# Designing a minibinder for an archaeal nucleotidyl transferase domain

A phenylalanine stands out in this binding site, its aromatic ring following a proline in one of the target's helices. The site continues across strands to another helix and includes many acidic side chains. The target is a polymerase nucleotidyl transferase domain-containing protein from a Methanophagales archaeon.

Target sequence: MPIYNELASIILKTEGVAKELQDSLSEIGVEAAFIYGSFASGKAGIDSDIDVFIIGEGNEDELIIKIREAERRLSREINYVLFTAKEFKRRERNKDPFVLNVLKEPKSMLVGDLSDLR

Starting binder, a 63-residue helical miniprotein: MPLEEMSSIQLHKLARRLMRAIFEEEGGKEVFDDLRELYREPTNDEDAIALVRAAREKLAALQ

Modelled complex:
């Protein structure tokens, strides 16, 4: 019996989560997106939600459909926030505590690059 | 908790969850489109609070 079964499952599921979301979000054309919160920091439990930060002006109808599909495949709830690049940059300039914390803490990039938004 | 006491991220996450719930309800697509047009991208916390209040009311009416 492989001693890695539980560890390998966690690692593969984490990489699978990023790839699934990356594929789905790329089809929509968002400018940037990343996983943050407990899932990105390695503190996620078996029932933790996946927190996704999305930057773009894409069609939210398609986003909702893609998120629902991803939730079914991953068997986890996905919570998201959606900001335009303009609003994200404005909050960064104004030192919004959430944006500053997100920029300092672990995140798993799904789409794009935060530096390109400038 | 009162909306005015929520952190910005909690508030925006709640707004998206409510909008998604409306989208998924029977007959909710038109309500979703109307709210999105009216509140066009809540780019500050006050607009997000207004959207949350409107979305709660509309969602209750659909259910």
């Amino acid at each position: 019996m492989p001693i890695y079964n539980e560890l390998a499952s966690i690692i593969l599921k984490t990489e699978g989560v990023a790839k699934e979301l990356q594929d789905s979000l790329s089809e929509i054309g968002v400018e940037a997106a990343f996983i943050y919160g407990s899932f990105a920091s390695g503190k996620a439990g078996i029932d933790s939600d996946i927190d996704v930060f999305i930057i773009g002006e894409g069609n939210e109808d398609e986003l909702i459909i893609k998120i629902r599909e991803a939730e079914r495949r991953l068997s986890r709830e996905i919570n998201y926030v959606l900001f335009t690049a303009k609003e994200f940059k404005r909050r960064e300039r104004n030192k919004d505590p959430f944006v500053l914390n997100v920029l300092k803490e672990p995140k798993s990039m799904l789409v794009g690059d935060l530096s390109d938004l400038r | 908790m009162p909306l005015e006491e929520m952190s910005s991220i909690q508030l925006h996450k709640l707004a998206r969850r409510l909008m998604r719930a409306i989208f998924e309800e029977e007959g909710g697509k038109e309500v979703f489109d109307d709210l999105r047009e009216l509140y066009r991208e809540p780019t500050n916390d006050e607009d997000a609070i207004a959207l949350v209040r409107a979305a709660r009311e509309k969602l209750a009416a659909l259910q």

None of these binders has been made or assayed, so every structure and binding effect is a prediction.

That phenylalanine is target Phe98, initially touched by Ile9 in the binder's first helix. Each step is compared with the parent, the best design so far, and every substitution is in the binder.

## Step 1: Arg20Leu, Thr43Asn and Asn44Trp

Together, these substitutions are predicted to bind far worse. In the parent, Arg20 on helix 1 lies against target Ile64 and forms a salt bridge with Glu71, a pairing leucine cannot make. In the binder's loop, Thr43 contacts target Glu87 and Arg90, while Asn44 only grazes the surface. The variant has no reliable docked position, and the loss cannot be assigned to one substitution.

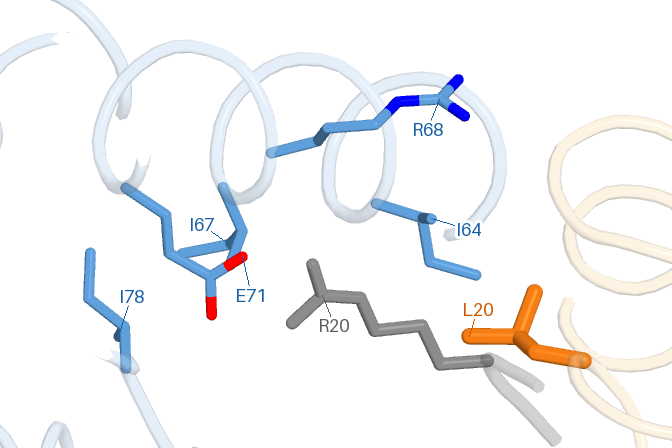
Arg20Leu, overlaid on the parent's pose near target Ile64 and Glu71, with the old side chain gray, the new one orange and target residues blue. Here and below, any dashes link polar atoms that lie close in one sampled model; some don't hold up in repeat predictions, and the text doesn't count them.

## Step 2: Arg20Glu, Arg36Asn and Thr43Lys

Predicted binding is again much worse, with no dependable pose. Glu20 would put a negative charge near target Glu71, and Asn36 on helix 2 cannot keep the arginine's salt bridge to target Asp61. Both plausibly weaken the fit to an acidic surface, though the lysine in the loop may also contribute.

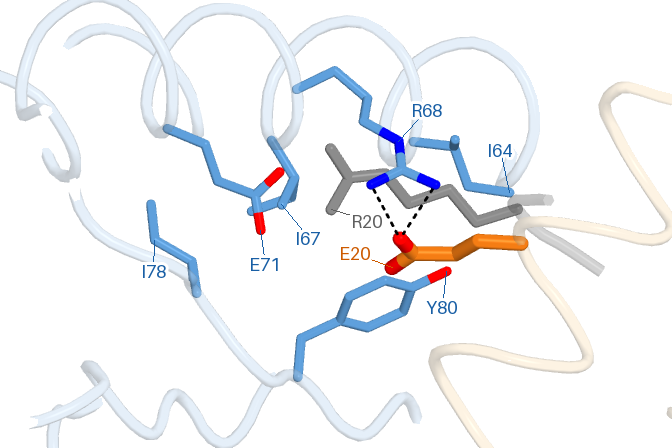
Arg20Glu beside target Ile64, Arg68 and Glu71.

## Step 3: Phe32Asn

This substitution alone is predicted to bind far worse. Phe32, on helix 2, rests against target Glu60 and Ile64. Asparagine is smaller and polar, and the model can no longer place the binder with confidence. The ring probably supplies important nonpolar contact and may also support the binder's fold.

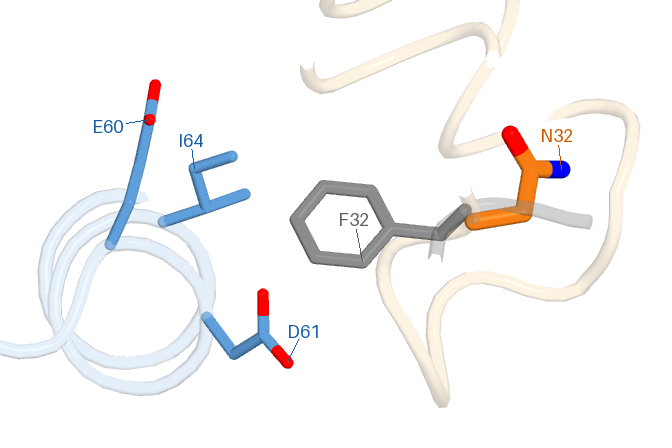
Phe32Asn with target Glu60, Asp61 and Ile64.

## Step 4: Arg17Tyr

Tyrosine here is expected to make binding much worse. From helix 1, Arg17 forms a salt bridge with target Glu77 and a hydrogen bond with Asn79. Tyrosine has neither the charge nor the flexibility of arginine, which may explain why no convincing complex emerges.

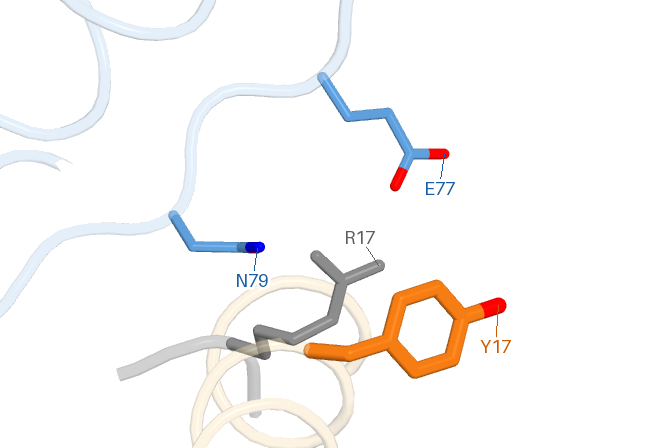
Arg17Tyr facing target Glu77 and Asn79.

## Step 5: Arg16Ala

The alanine variant is predicted to bind worse. Arg16, also on helix 1, lies along target Glu60 and Tyr80 and pairs with the glutamate's charge. Alanine merely brushes target Tyr80 and Val81. Binder residues 8 and 9 gain contacts, but Arg17, Arg20 and Arg36 each lose one, suggesting that Arg16 helps seat its neighbors. The starting design remains the parent.

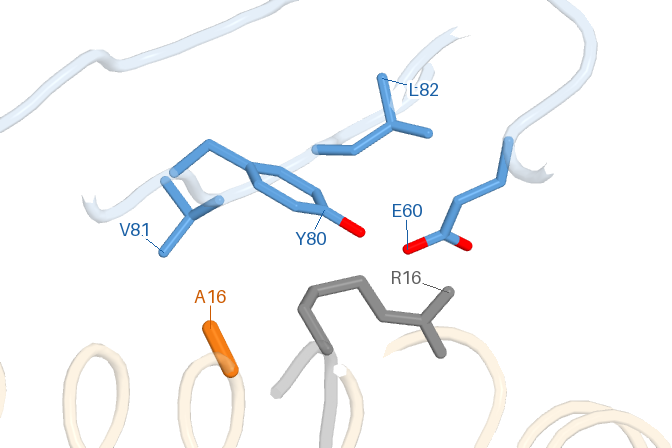
Arg16Ala among target Glu60, Tyr80 and Val81.

## Step 6: Ile9Thr

With threonine at position 9, the binder is predicted to bind worse. Ile9 nestles among target Tyr36, Val81 and Phe98, whereas Thr9 reaches only Phe98. A shorter, more polar side chain seems to cover this hydrophobic patch poorly, despite new contacts from binder Arg16 and Arg20.

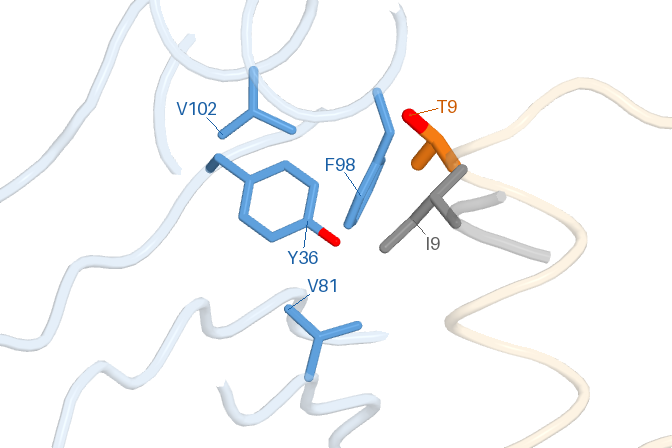
Ile9Thr with target Tyr36, Val81 and Phe98.

## Step 7: Ser8Ala

Ser8Ala is predicted to bind better and becomes the parent. Ser8, early in helix 1, gives up a hydrogen bond to target Arg91, and alanine instead sits against Phe98. Binder Arg36 also gains a hydrogen bond to target Asn59. In this pose, a methyl group beside the ring may be worth more than the lost polar contact.

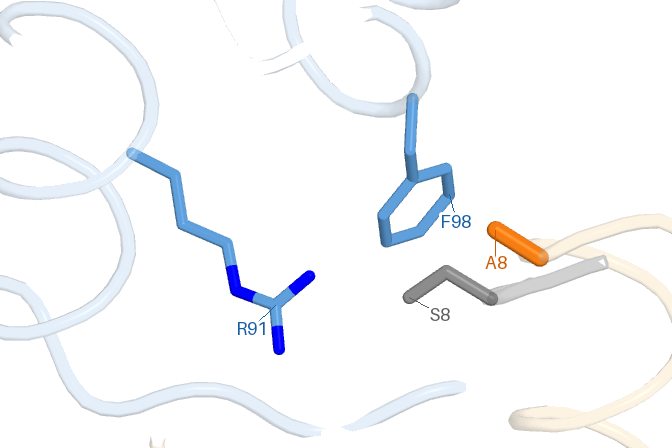
Ser8Ala near target Arg91 and Phe98.

## Step 8: Ile9Phe

On the new parent, phenylalanine gives far worse predicted binding. Phe9 keeps isoleucine's contacts with target Tyr36 and Phe98 but misses Val81, as binder His12 now does too. Although binder Lys13 gains contact with target Asn79, the rigid ring appears to fit less well than a branched chain.

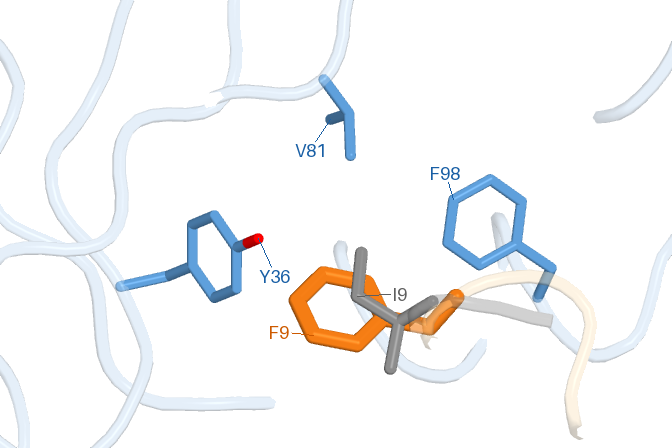
Ile9Phe among target Tyr36, Val81 and Phe98.

## Step 9: Glu24Ile

This variant is predicted to bind much worse. In the parent, Glu24 on helix 1 forms a salt bridge with target Arg68. Isoleucine still touches that arginine but cannot balance its charge. Binder residues 9, 12 and 13 all lose target Val81, and binder Glu41 approaches the like-charged target Glu87, so the cost may include a broader shift.

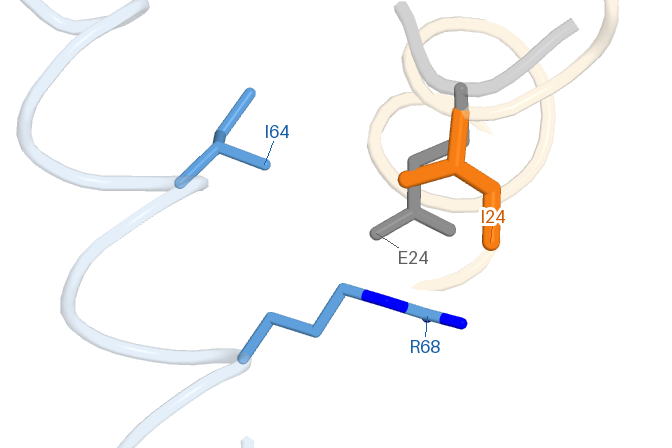
Glu24Ile beside target Ile64 and Arg68.

## Step 10: Arg16Glu, Phe23Tyr and Arg36Gln

The prediction for this trio is far worse binding, without a trustworthy pose. The parent's Arg16 and Arg36 pair with target Glu60 and Asp61, respectively. One charge is now reversed and the other removed, while tyrosine adds a hydroxyl where Phe23 meets target Asp61 and Ile64. Poorer charge matching is a likely cause, but no substitution is isolated.

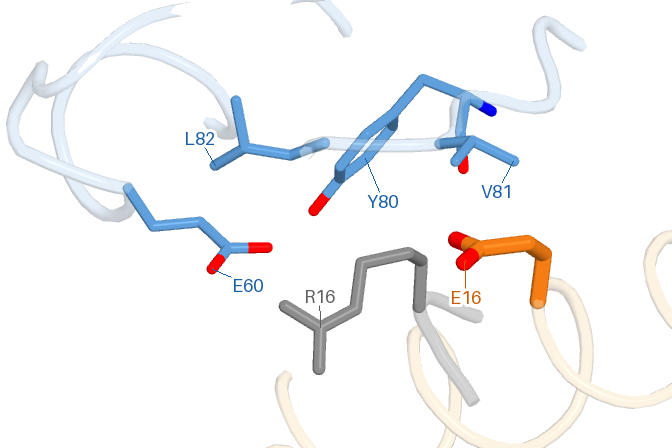
Arg16Glu with target Glu60, Tyr80 and Val81.

## Step 11: Pro42Ala

Predicted binding is better with Pro42Ala, which is carried forward. In the loop after helix 2, Pro42 only skims target Glu87 and Arg91, while Ala42 makes a backbone hydrogen bond to Arg91. Removing proline's ring may free the loop to settle there.

Helix 1 changes partners too. Binder Ala8 gains target Pro97, Ile9 exchanges target Tyr36 and Val81 for Asn101 and Val102, and binder His12 loses Val81.

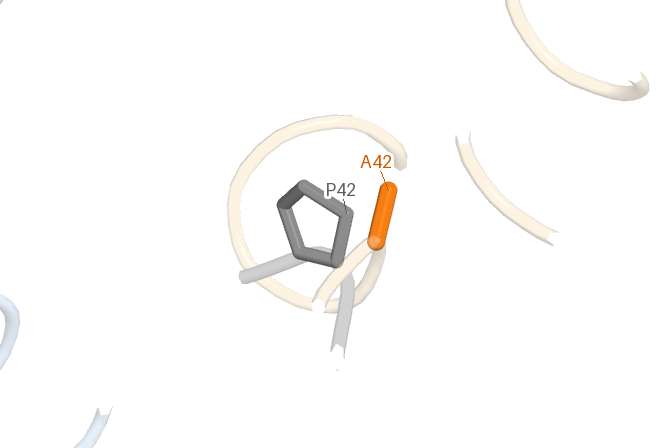
Pro42Ala, with the old binder overlaid on the new pose and no target residue near enough to draw.

## Step 12: Ile9Phe

Tried in this setting, phenylalanine is predicted to bind worse. It retains Ile9's contacts with target Phe98, Asn101 and Val102 and adds Glu105. The contacts do not explain the decline, and they show that touching more residues need not mean a better fit.

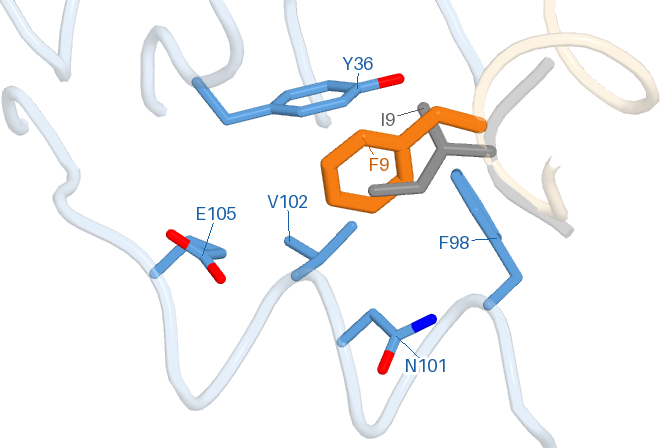
Ile9Phe with target Phe98, Asn101, Val102 and Glu105.

## Step 13: Ile9Phe, Lys13Arg and Arg16Lys

This combination is predicted to bind about as well as the parent, which is retained. Phe9 leaves the Phe98 patch for target Tyr36 and Asp51. Arg13 keeps the salt bridge to Asp51 and touches target Asn79. Lys16 keeps the bridge to target Glu60, although the hydrogen bond to Tyr80 goes. Both swaps preserve positive charge, and they may offset the phenylalanine's cost, but neither is tried alone.

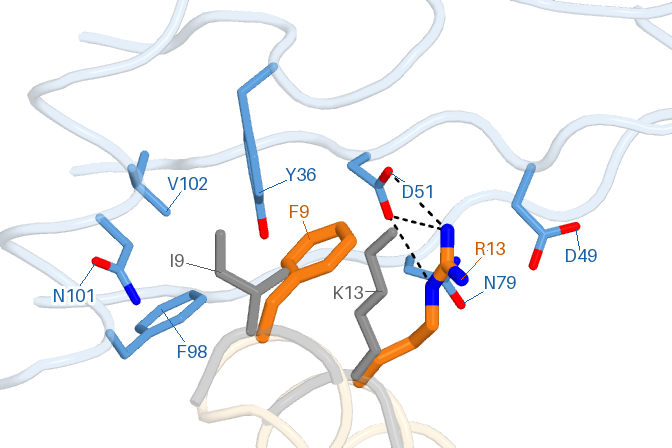
Ile9Phe and Lys13Arg near target Tyr36, Asp51, Asn79 and Phe98.

## Step 14: Lys29Arg

Arginine at position 29 is predicted to bind worse. Lys29, on helix 2, both presses against target Asp61 and forms a salt bridge with it. Arginine keeps only the bridge, and the loss comes even though binder Asp33 no longer lies close to Asp61. Lysine's slimmer end may simply fit better.

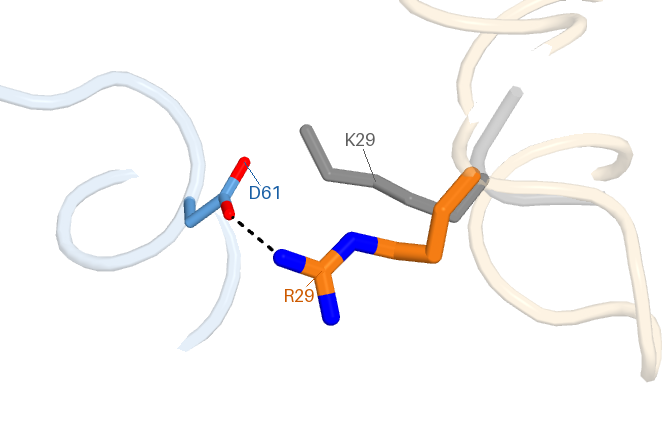
Lys29Arg facing target Asp61.

## Step 15: Ala8Ser, Glu41Tyr and Asp45Asn

These substitutions are predicted to bind better, and all three pass into the parent. Ser8 keeps alanine's contacts with target Pro97 and Phe98, adding hydrogen bonds to the Pro97 backbone and to Asn101. Its hydroxyl thus has different partners from those in the starting design.

Binder positions 41 and 45 stay at the fringe, near target Arg91 and Pro97, respectively. Removing their negative charges could help against an acidic target, so serine cannot take sole credit.

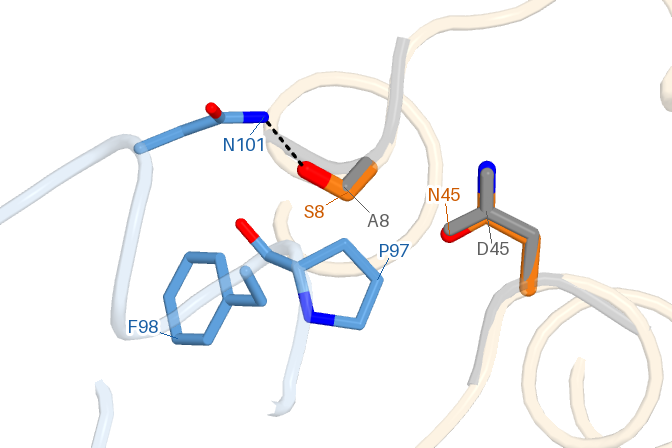
Ala8Ser and Asp45Asn with target Pro97, Phe98 and Asn101.

## Step 16: Lys13Pro, Arg20Leu and Phe32His

Far worse binding is predicted, and the binder's placement is uncertain. Pro13 removes the charge that pairs with target Asp51 and may distort helix 1. Leu20 cannot reproduce arginine's bonds to target Glu71 and the Ile78 backbone. His32 puts a more polar ring where phenylalanine meets target Glu60 and Ile64. Any of these could contribute.

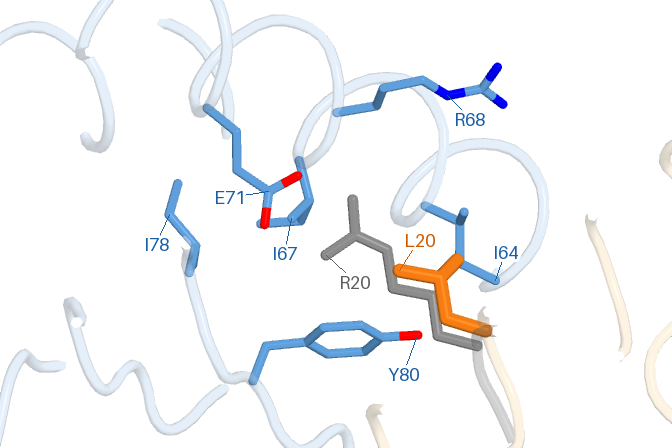
Arg20Leu, overlaid on the parent's pose near target Ile64, Glu71 and Ile78.

## Step 17: Ser8Ile, Arg16Tyr and Tyr39Leu

The resulting design is expected to bind much worse. Ile8 still touches target Pro97 and Phe98 but lacks serine's hydrogen bonds. Tyr16 bonds to the target's Leu82 backbone while giving up the Glu60 salt bridge. Leu39, on helix 2, loses tyrosine's contact with target Phe83, and binder Ala42 and Thr43 let go of target Arg91. The damage may be shared among these sites.

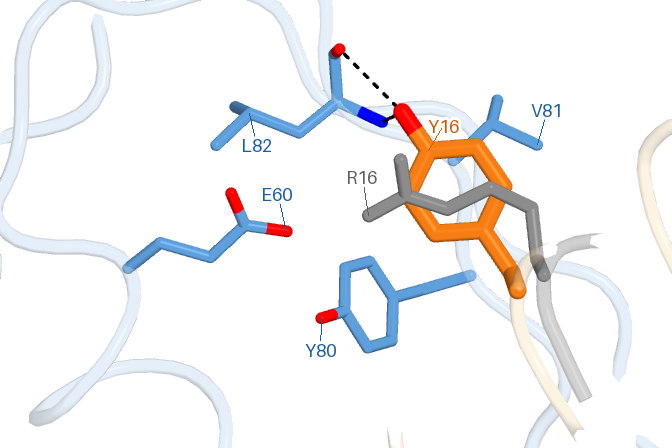
Arg16Tyr among target Glu60, Tyr80, Val81 and Leu82.

## Step 18: Ser8Val

Valine is predicted to bind worse than serine. It preserves contact with target Pro97 and Phe98, but both hydrogen bonds disappear, as does binder Thr43's contact with target Arg91. Since alanine does well in an earlier parent, valine's branched bulk may matter alongside the missing hydroxyl.

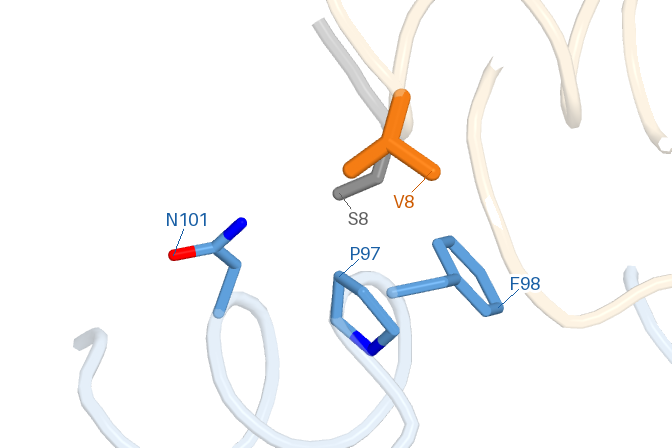
Ser8Val beside target Pro97, Phe98 and Asn101.

## The final design

The best design comes from step 15 and is predicted to bind far better than the start, with a confidently modelled interface. Position 8 has returned to serine, leaving Glu41Tyr, Pro42Ala and Asp45Asn as the net substitutions.

Final sequence: MPLEEMSSIQLHKLARRLMRAIFEEEGGKEVFDDLRELYRYATNNEDAIALVRAAREKLAALQ

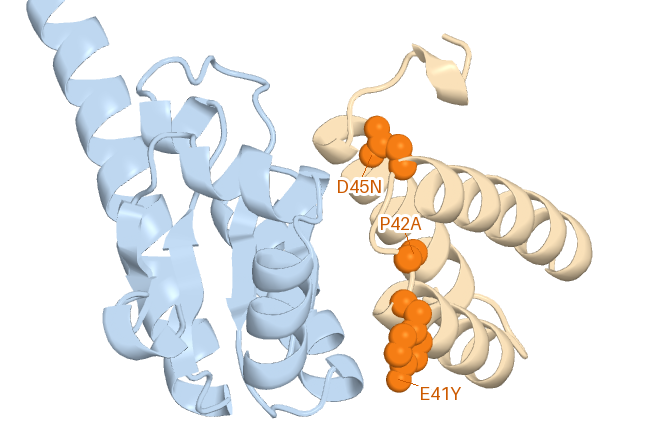
The final complex, with the target pale blue, the binder pale orange and side chains that differ from the start as orange spheres.

## What this target wants from a binder

The predictions favor positive side chains facing the target's acids. Binder Lys13 pairs with target Asp51, Arg16 with Glu60, Arg17 with Asp49 and Glu77, Arg20 with Glu71, Lys29 with Asp61, and Arg36 with Glu60 and Asp61. Single substitutions support Arg16, Arg17 and Lys29, while the evidence for the others comes from contacts and combinations. Glu24 is worth keeping too, although its bridge to target Arg68 is not among the final contacts.

Around target Phe98, the models prefer a small residue at binder position 8 and isoleucine at 9. Target Ile64 is covered by binder Phe23 and Phe32, with direct evidence for keeping the latter. At target Arg91, binder residues 39, 40 and 42 make backbone hydrogen bonds, and alanine is favored over proline at 42.

The predictions argue against removing or reversing the paired charges, putting a small polar residue at 32, branching at 8, or introducing threonine or phenylalanine alone at 9. Because contacts shift as the design changes, each preference is best judged in the current parent.